The target is an SRCR domain of human scavenger receptor cysteine-rich type 1 protein M160: LRLVDGNNSCSGRVEVKFQERWGTICDDGWNLNTAAVVCRQLGCPSSFISSGVVNSPAVLRPIWLDDILCQGNELALWNCRHRGWGNHDCSHNEDVTLTCY

The starting binder is an antibody Fv: VH: QVQLVQSGAEVKKPGASVKVSCKAFGYTFTRYDIHWVRQAPGQGLEWVGWITRKGRFTNYAQKFQGRVTMTRDTSISTAYMELSRLRSDDTAVYYCARFNPYYDTLDIWGQGTMVTVSS VL: DIQMTQSPSSVSASVGDRVTIACRASESIIIGLNWYQQRPGKAPQLLIYANSRLQSGVPSRFSGSGSGTDFTLTINSLQPEDFATYYCQQFKNYVMTFGGGTKLEIK

Modelled complex:
Amino acid sequence: LRLVDGNNSCSGRVEVKFQERWGTICDDGWNLNTAAVVCRQLGCPSSFISSGVVNSPAVLRPIWLDDILCQGNELALWNCRHRGWGNHDCSHNEDVTLTCY
Amino acid sequence: QVQLVQSGAEVKKPGASVKVSCKAFGYTFTRYDIHWVRQAPGQGLEWVGWITRKGRFTNYAQKFQGRVTMTRDTSISTAYMELSRLRSDDTAVYYCARFNPYYDTLDIWGQGTMVTVSS
Amino acid sequence: DIQMTQSPSSVSASVGDRVTIACRASESIIIGLNWYQQRPGKAPQLLIYANSRLQSGVPSRFSGSGSGTDFTLTINSLQPEDFATYYCQQFKNYVMTFGGGTKLEIK
């Protein structure tokens, strides 16, 4: 898990590594619980979280996670419910970005 | 113009079912979840449940488990709530609302559908 | 499920008055509390999100504050259109809850 193309290590597009490849996550099912799990997993502050979507130009990068449903106490993002790795109906204009404060 | 337009008022007898529709205009329907909230006469807002933006998941308030079904048809940008085995205390205005996932808000509301349950 | 307690349940005030409405959560809210305004016979409308941020088109006389379990909505210099019912709301673990509402009445 990492945040890329942001102002610091706690800001940017959300990416996860699976099978040695970095990929994005889709904003389907996204909410503040999911954002909190990401910020906590990265050791980032989470007193306020700003999230959104970005149009990613990386057409070769996979979309790894979709329909993520978190309770909020998970230790890792992929421990939340999801469609299975690489299963999605999204495009890279639905890639999640966030900033942890 | 972004809006949600609901089906008209319904009068039902106890034991019947009601299905309320909620049609979306002016935004990409599949990018947003839909929540349903009801309000009995003179009472506060009560959450009924929600359905995810592409319809793959639902969650209902505990008191409605087993009596409510939420669906959506993305080809016509319409969400539905069906409530069965109606009782007189189900008399309420039923709202659909669009969920903004970045702040966990209901930012667009339908006009409401009055459902009256009387014998 | 998080219980949301609003106080007062109703308040009478005059145009030009300042009003403060409280909302208390039964557990610490990890992220954001939201406020809605409902005028008589109308659907609720989003007023404040993320504790203190004004929704587009909301006048600056409205403000929100608070964190953890204790939150407030303040209306400065009440206008005739502000006489309505106000609700706080949160969403945690895929369950949404509203406060019981605060009815703001003229005089």

Numbering runs sequentially along each chain; binder residues carry VH or VL, and unprefixed residues are the target's. The site has an acidic side, where D27, D28, D66, D67, D89 and E94 face the basic CDR-H2 residues VH R53, K54 and R56. CDR-H3 lies against W30, N31 and the helical L32. VL covers the strand residues F48 and I49 and reaches the loop from L69 to Q71. All structures and binding outcomes here are predictions, with no measurements behind them. Each trial is compared with the parent, the best design so far.

Trial 1 swaps P to I at VH position 101 and R to I at VL position 53. Applied to this binder, the pair is predicted to be detrimental to binding. In the parent, the proline grazes W30, N31 and L32, and the arginine rests on F48. The variant cannot be placed reliably on the target, so contacts cannot tell us which swap is responsible.

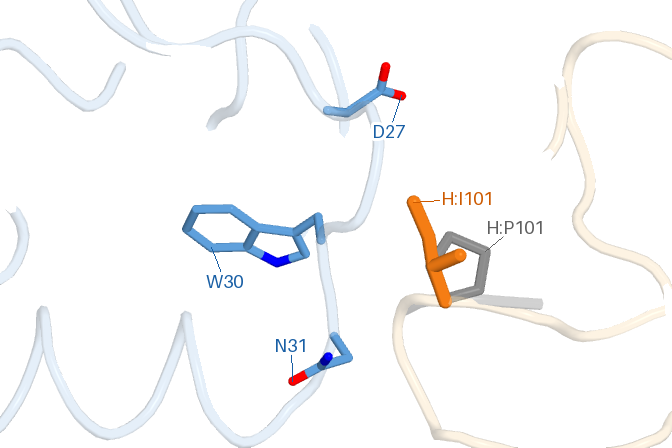
P to I at VH position 101 near D27, W30 and N31, with the old side chain gray, the new one orange and target residues blue. In every panel, a dashed line is a polar contact in that particular model; the text follows the consensus of the predictions, so the two can differ.

Trial 2 swaps N to G at VL position 93. Should it be adopted, the target is expected to be held far more tightly. The asparagine leaned on Q71, whereas the glycine hydrogen-bonds to it, backbone to backbone. Glycine's flexibility and lack of a side chain probably let CDR-L3 settle against this loop. VH W50 also gains L69, although VL Y94 loses its bond to C70. This becomes the parent.

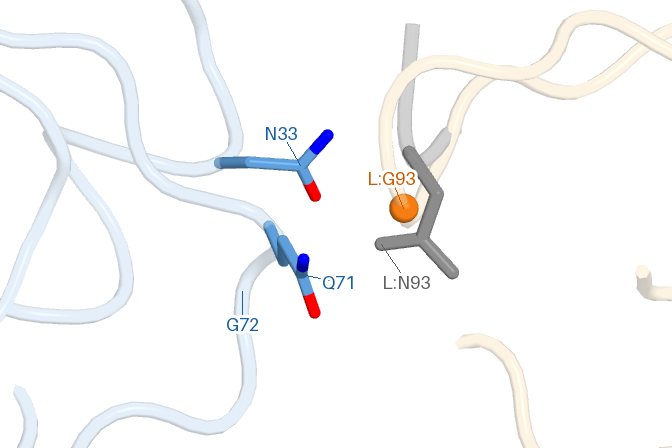
N to G at VL position 93, with N33, Q71 and G72.

Trial 3 swaps F to Y at VH position 57 and K to L at VL position 92. With both applied, predicted binding is reduced. The tyrosine keeps the ring's packing against L69 and R81 and adds a hydrogen bond to R81, while the leucine only skims G72, where the lysine sat closely. VH W50 also leaves L69, so lost packing may outweigh the new bond.

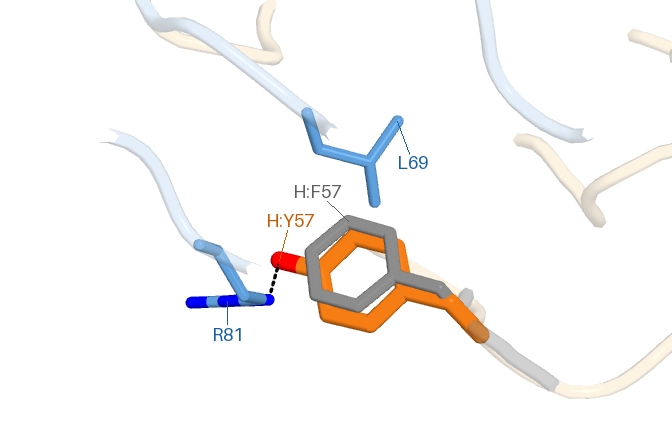
F to Y at VH position 57, beside L69 and R81.

Trial 4 swaps R to K at VH position 53 and I to G at VL position 31. Together they are predicted to be detrimental. The arginine bonded to the backbones of D27 and W30; the lysine keeps D27 and forms salt bridges with D27 and D28, but lets go of W30. The glycine gives up most of the isoleucine's contact with L32 and F48. Either loss could account for the result.

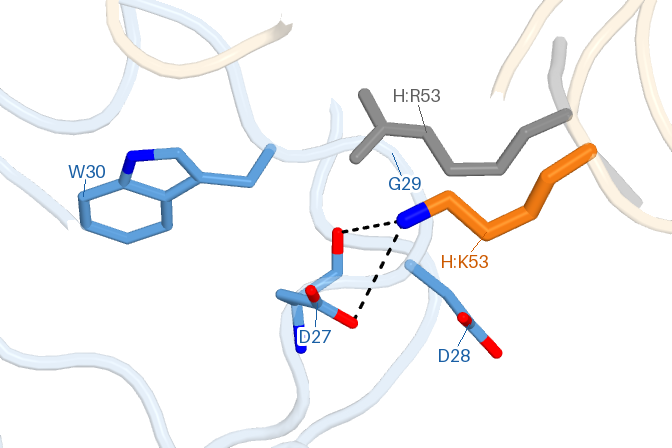
R to K at VH position 53, with D27, D28, G29 and W30.

Trial 5 swaps D to Y at VH position 104. Should it be adopted, the target is expected to be held far more weakly. The aspartate sat against L32 and hydrogen-bonded to its backbone, and the variant has no dependable bound arrangement. A short acceptor suits the exposed backbone at the start of a helix, where an aromatic ring probably has no room.

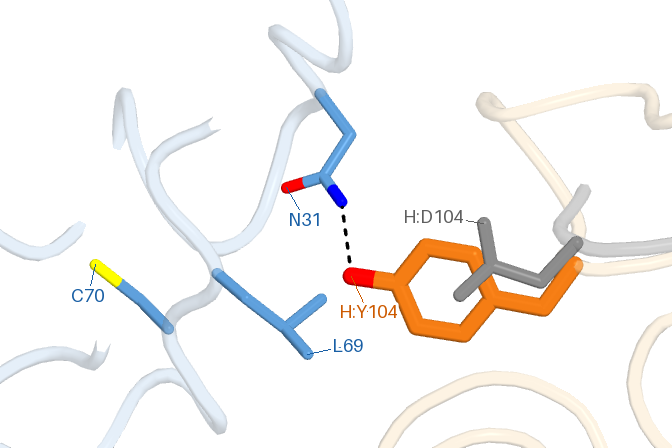
D to Y at VH position 104, with the old binder overlaid on the new pose near N31, L69 and C70.

Trial 6 swaps F to Y at VH position 57 alone. With it applied, computed binding is reduced. The ring moves from L69 and R81 to D67, and the backbone bond between VL G93 and Q71 disappears. The tyrosine sits differently than in trial 3, but both results suggest that this spot accommodates an extra hydroxyl poorly.

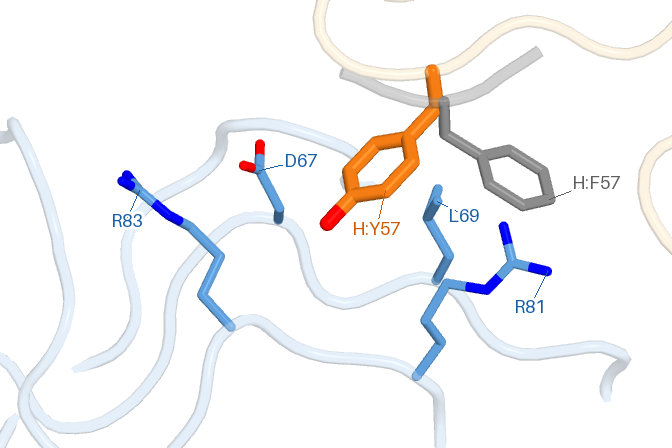
F to Y at VH position 57, among D67, L69, R81 and R83.

Trial 7 swaps Y to T at VH position 102 and D to W at VH position 104. Applied to the parent, they are predicted to be severely detrimental. They remove a ring that lay over S51 and G52 and the acceptor for the L32 backbone, and no trustworthy complex emerges. Given trial 5, bulk at VH position 104 could suffice, leaving the threonine's effect unknown.

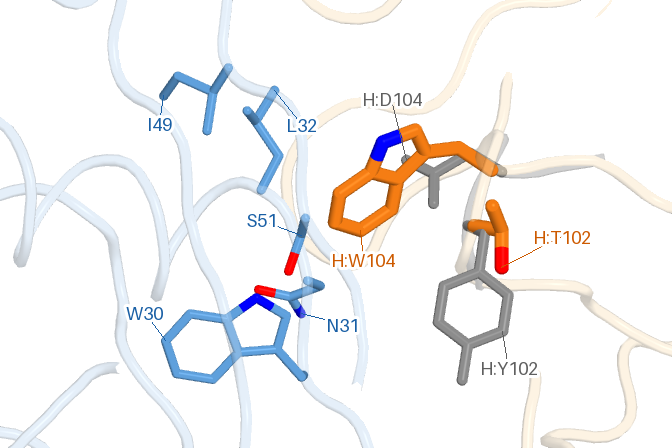
D to W at VH position 104 and Y to T at VH position 102, with the old binder overlaid on the new pose near W30, N31, L32, I49 and S51.

Trial 8 swaps D to N at VH position 104 and K to L at VL position 92. Should both be adopted, the target is expected to be held more tightly. The asparagine preserves the aspartate's packing and backbone bond at L32 and adds a hydrogen bond to N33, plausibly because an amide can donate as well as accept. The leucine meets G72 as the lysine did. The contacts point toward the asparagine, though it is not tested alone. Both swaps enter the parent.

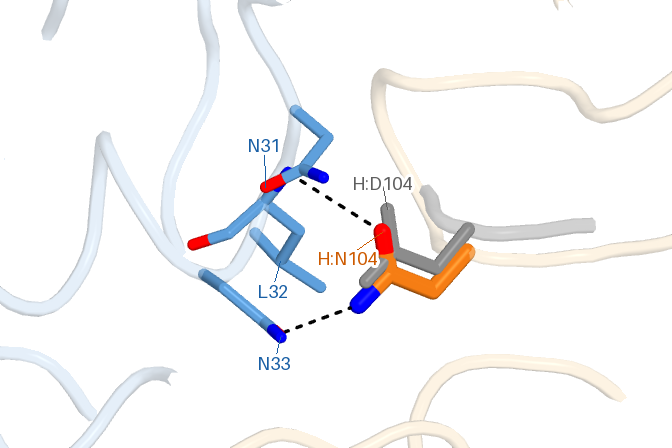
D to N at VH position 104, with N31, L32 and N33.

Trial 9 swaps R to I at VL position 53. With it applied, modelled binding is maintained. Isoleucine lies against F48 as arginine did, so the charge seems dispensable. That casts suspicion on VH I101 in trial 1, although the background differed. The parent stays as it is.

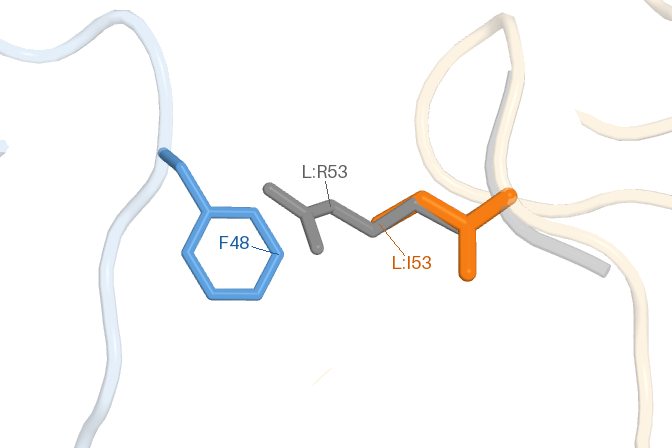
R to I at VL position 53, beside F48.

Trial 10 swaps P to N at VH position 101. In this binder, it is predicted to be neutral. The asparagine retains the proline's contact with N31 and its main-chain bond to L32, and adds a bond to the W30 backbone. That bond may only repay the cost of stripping water from the amide. The proline stays.

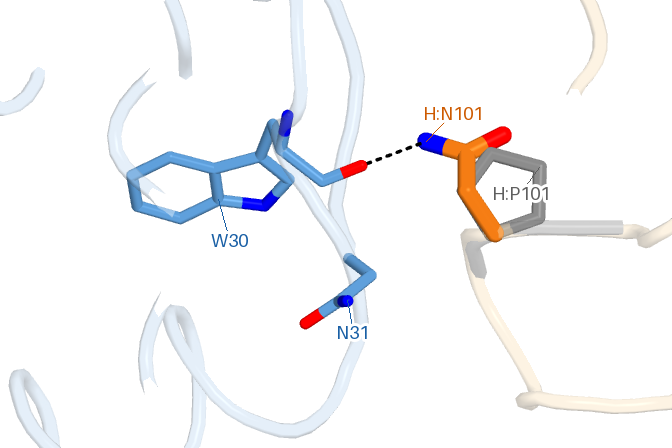
P to N at VH position 101, with W30 and N31.

Trial 11 swaps R to K at VH position 53 and K to Y at VH position 54. Should they be adopted, the target is expected to be held more weakly. Both new side chains touch D28, but the arginine's bonds to the D27 and W30 backbones are gone, as is the original lysine's salt bridge to D28. Packing alone seems a poor substitute on this acidic loop.

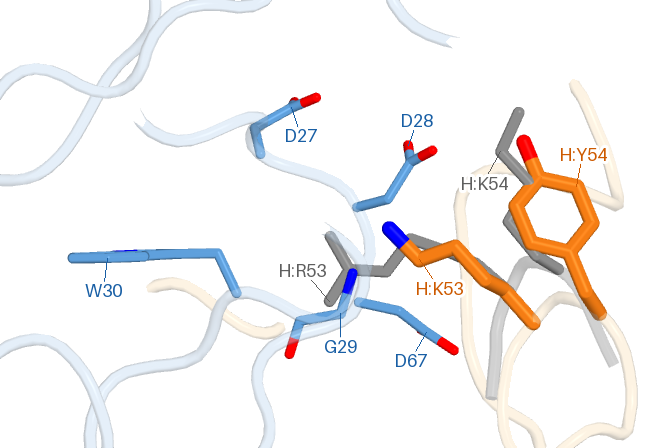
R to K at VH position 53 and K to Y at VH position 54, with D27, D28, G29, W30 and D67.

Trial 12 swaps R to N at VL position 53 and L to K at VL position 92. With both applied, predicted binding is slightly enhanced. The asparagine only brushes F48, where the arginine packed, and the restored lysine trades contact with G72 for a light touch on N33 and Q71. These looser contacts do not explain the small gain. The variant becomes the parent.

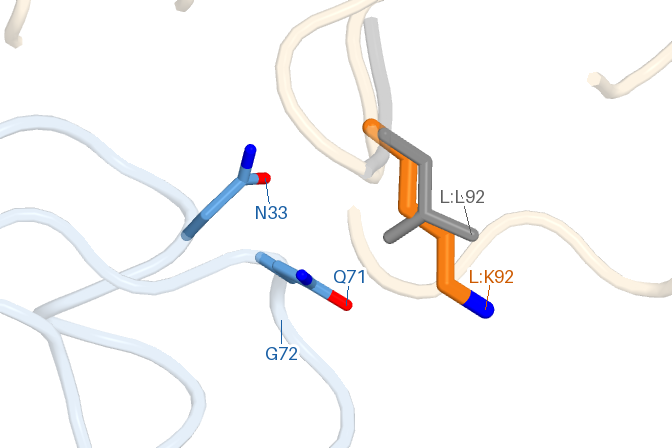
L to K at VL position 92, near N33, Q71 and G72.

Trial 13 swaps T to W at VH position 52 and P to V at VH position 101. Applied together, they are predicted to be strongly detrimental. The threonine was just within reach of L69, and the proline engaged N31 and L32; the variant's position on the target is uncertain. Tryptophan may crowd CDR-H2, or valine, beta-branched like the isoleucine of trial 1, may distort CDR-H3.

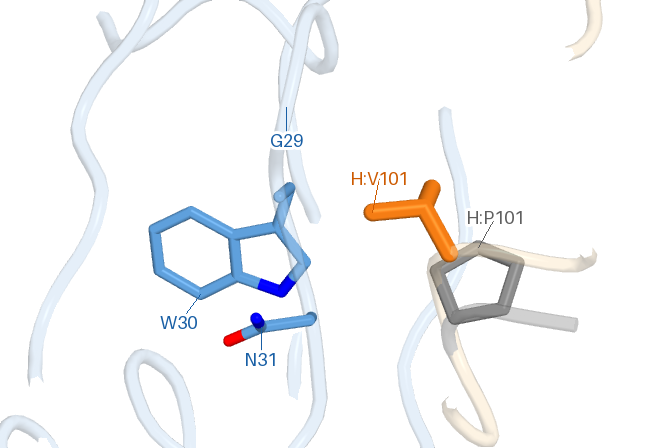
P to V at VH position 101, with G29, W30 and N31.

Trial 14 swaps R to N at VH position 31. Should it be adopted, the target is expected to be held about as tightly. The arginine formed salt bridges with D27 and E94, while the asparagine finds no lasting partner. Those bridges apparently contribute little, perhaps because water competes for them. The parent keeps its arginine.

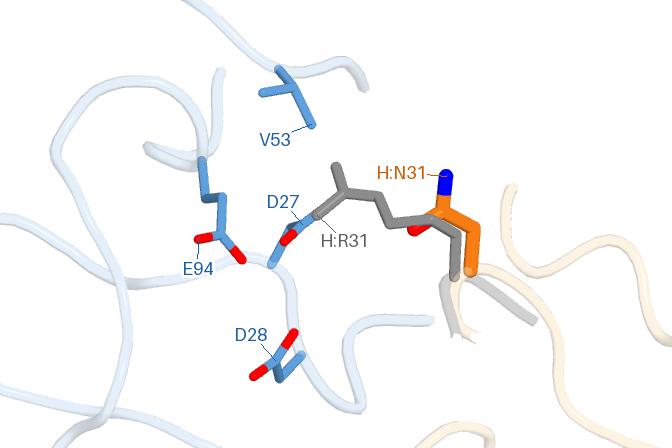
R to N at VH position 31, with D27, D28, V53 and E94.

Trial 15 swaps I to L at VL position 31. With it applied, computed binding is maintained. The isoleucine rested on L32, and the leucine extends to S47, F48 and I49 as well. The wider reach may bury little extra surface, since the side chains are the same size. The swap is not carried forward.

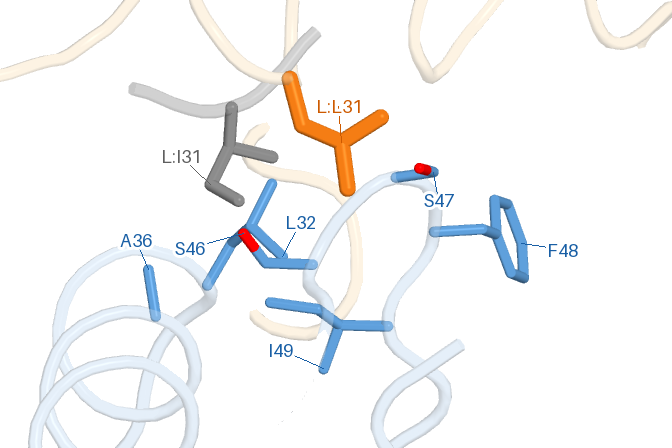
I to L at VL position 31, among L32, A36, S46, S47, F48 and I49.

Trial 16 swaps Y to L at VH position 103 and N to F at VL position 53. Applied to the parent, the pair is predicted to be neutral. The tyrosine's contact with F48 goes, and the leucine merely grazes L32, but the new phenylalanine takes up F48 from VL. One ring may be compensating for the other. Neither swap is kept.

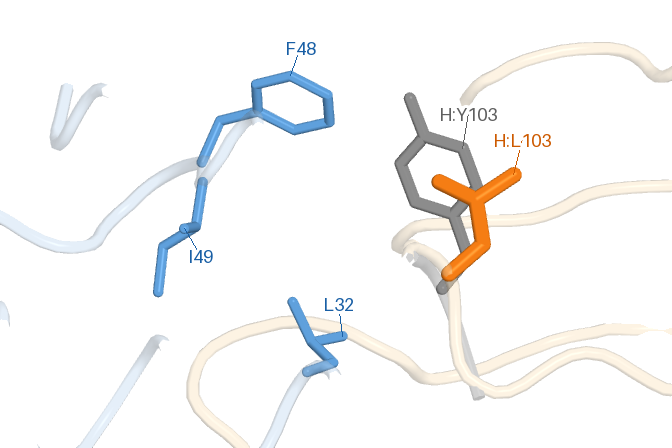
Y to L at VH position 103, with L32, F48 and I49.

Trial 17 swaps P to K at VH position 101. Should it be adopted, the target is expected to be held more weakly. The lysine keeps the proline's contacts with N31 and L32, touches W30, and reaches D27 with a salt bridge and a backbone bond. Meanwhile VH R53 loses its bonds to the D27 and W30 backbones and pairs with D28. The lysine seems to displace a better-suited partner from that loop.

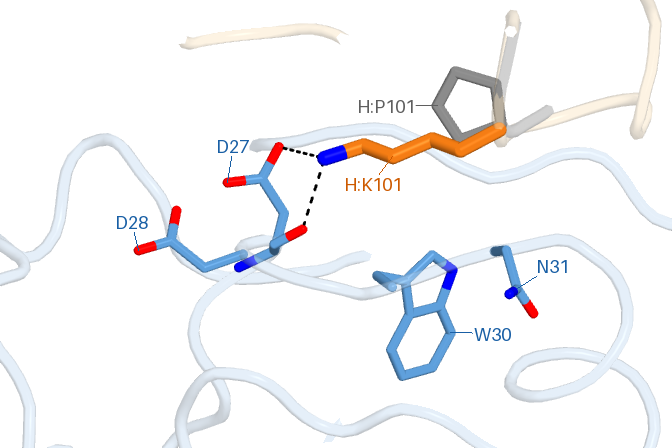
P to K at VH position 101, with D27, D28, W30 and N31.

Trial 18 swaps I to V at VL position 31. With it applied, modelled binding is maintained. Valine holds the isoleucine's contact with L32 and also meets N33, so a somewhat smaller aliphatic group appears sufficient. The parent is unchanged.

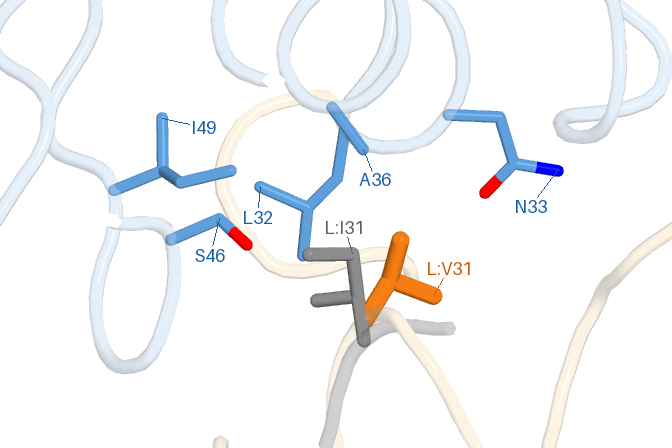
I to V at VL position 31, among L32, N33, A36, S46 and I49.

The best design overall comes from trial 12: VH: QVQLVQSGAEVKKPGASVKVSCKAFGYTFTRYDIHWVRQAPGQGLEWVGWITRKGRFTNYAQKFQGRVTMTRDTSISTAYMELSRLRSDDTAVYYCARFNPYYNTLDIWGQGTMVTVSS VL: DIQMTQSPSSVSASVGDRVTIACRASESIIIGLNWYQQRPGKAPQLLIYANSNLQSGVPSRFSGSGSGTDFTLTINSLQPEDFATYYCQQFKGYVMTFGGGTKLEIK

It differs from the start by D to N at VH position 104, R to N at VL position 53 and N to G at VL position 93. Its interface is confidently modelled, and it is predicted to bind far better than the start.

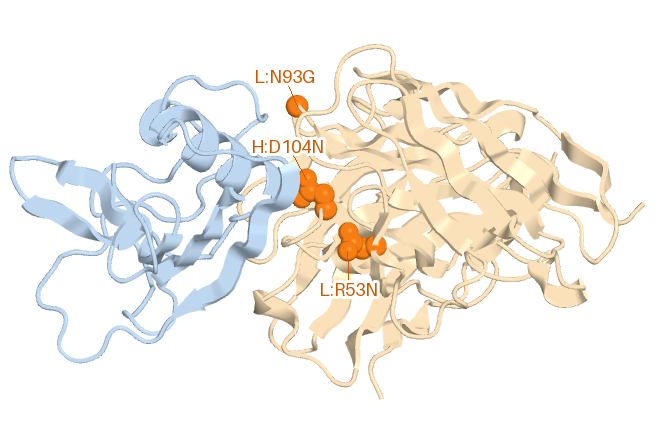
The whole final complex, with the target pale blue, the binder pale orange and side chains that differ from the start as orange spheres.

The predictions favor a binder that hydrogen-bonds to this target's exposed backbone. That means glycine at VL position 93 against Q71, a short polar residue, probably best as asparagine, at VH position 104 against L32 and N33, and arginine at VH position 53 for D27 and W30. VH position 101 accepts proline or asparagine. Around these, the favored design has phenylalanine at VH position 57 over L69 and R81, basic VH K54 and R56 facing the acidic loops, and VH Y102 over S51 and G52. Isoleucine, leucine or valine serves at VL position 31 against L32, while VL position 53 and VH position 31 tolerate losing their charge.

The predictions argue against large aromatics at VH position 104, tyrosine at VH position 57 and lysine at VH position 101. Beta-branching at VH position 101 and bulk at VH position 52 are also suspect, though seen only in paired swaps. Extra salt bridges are not favored when they come at the expense of bonds to the target's backbone.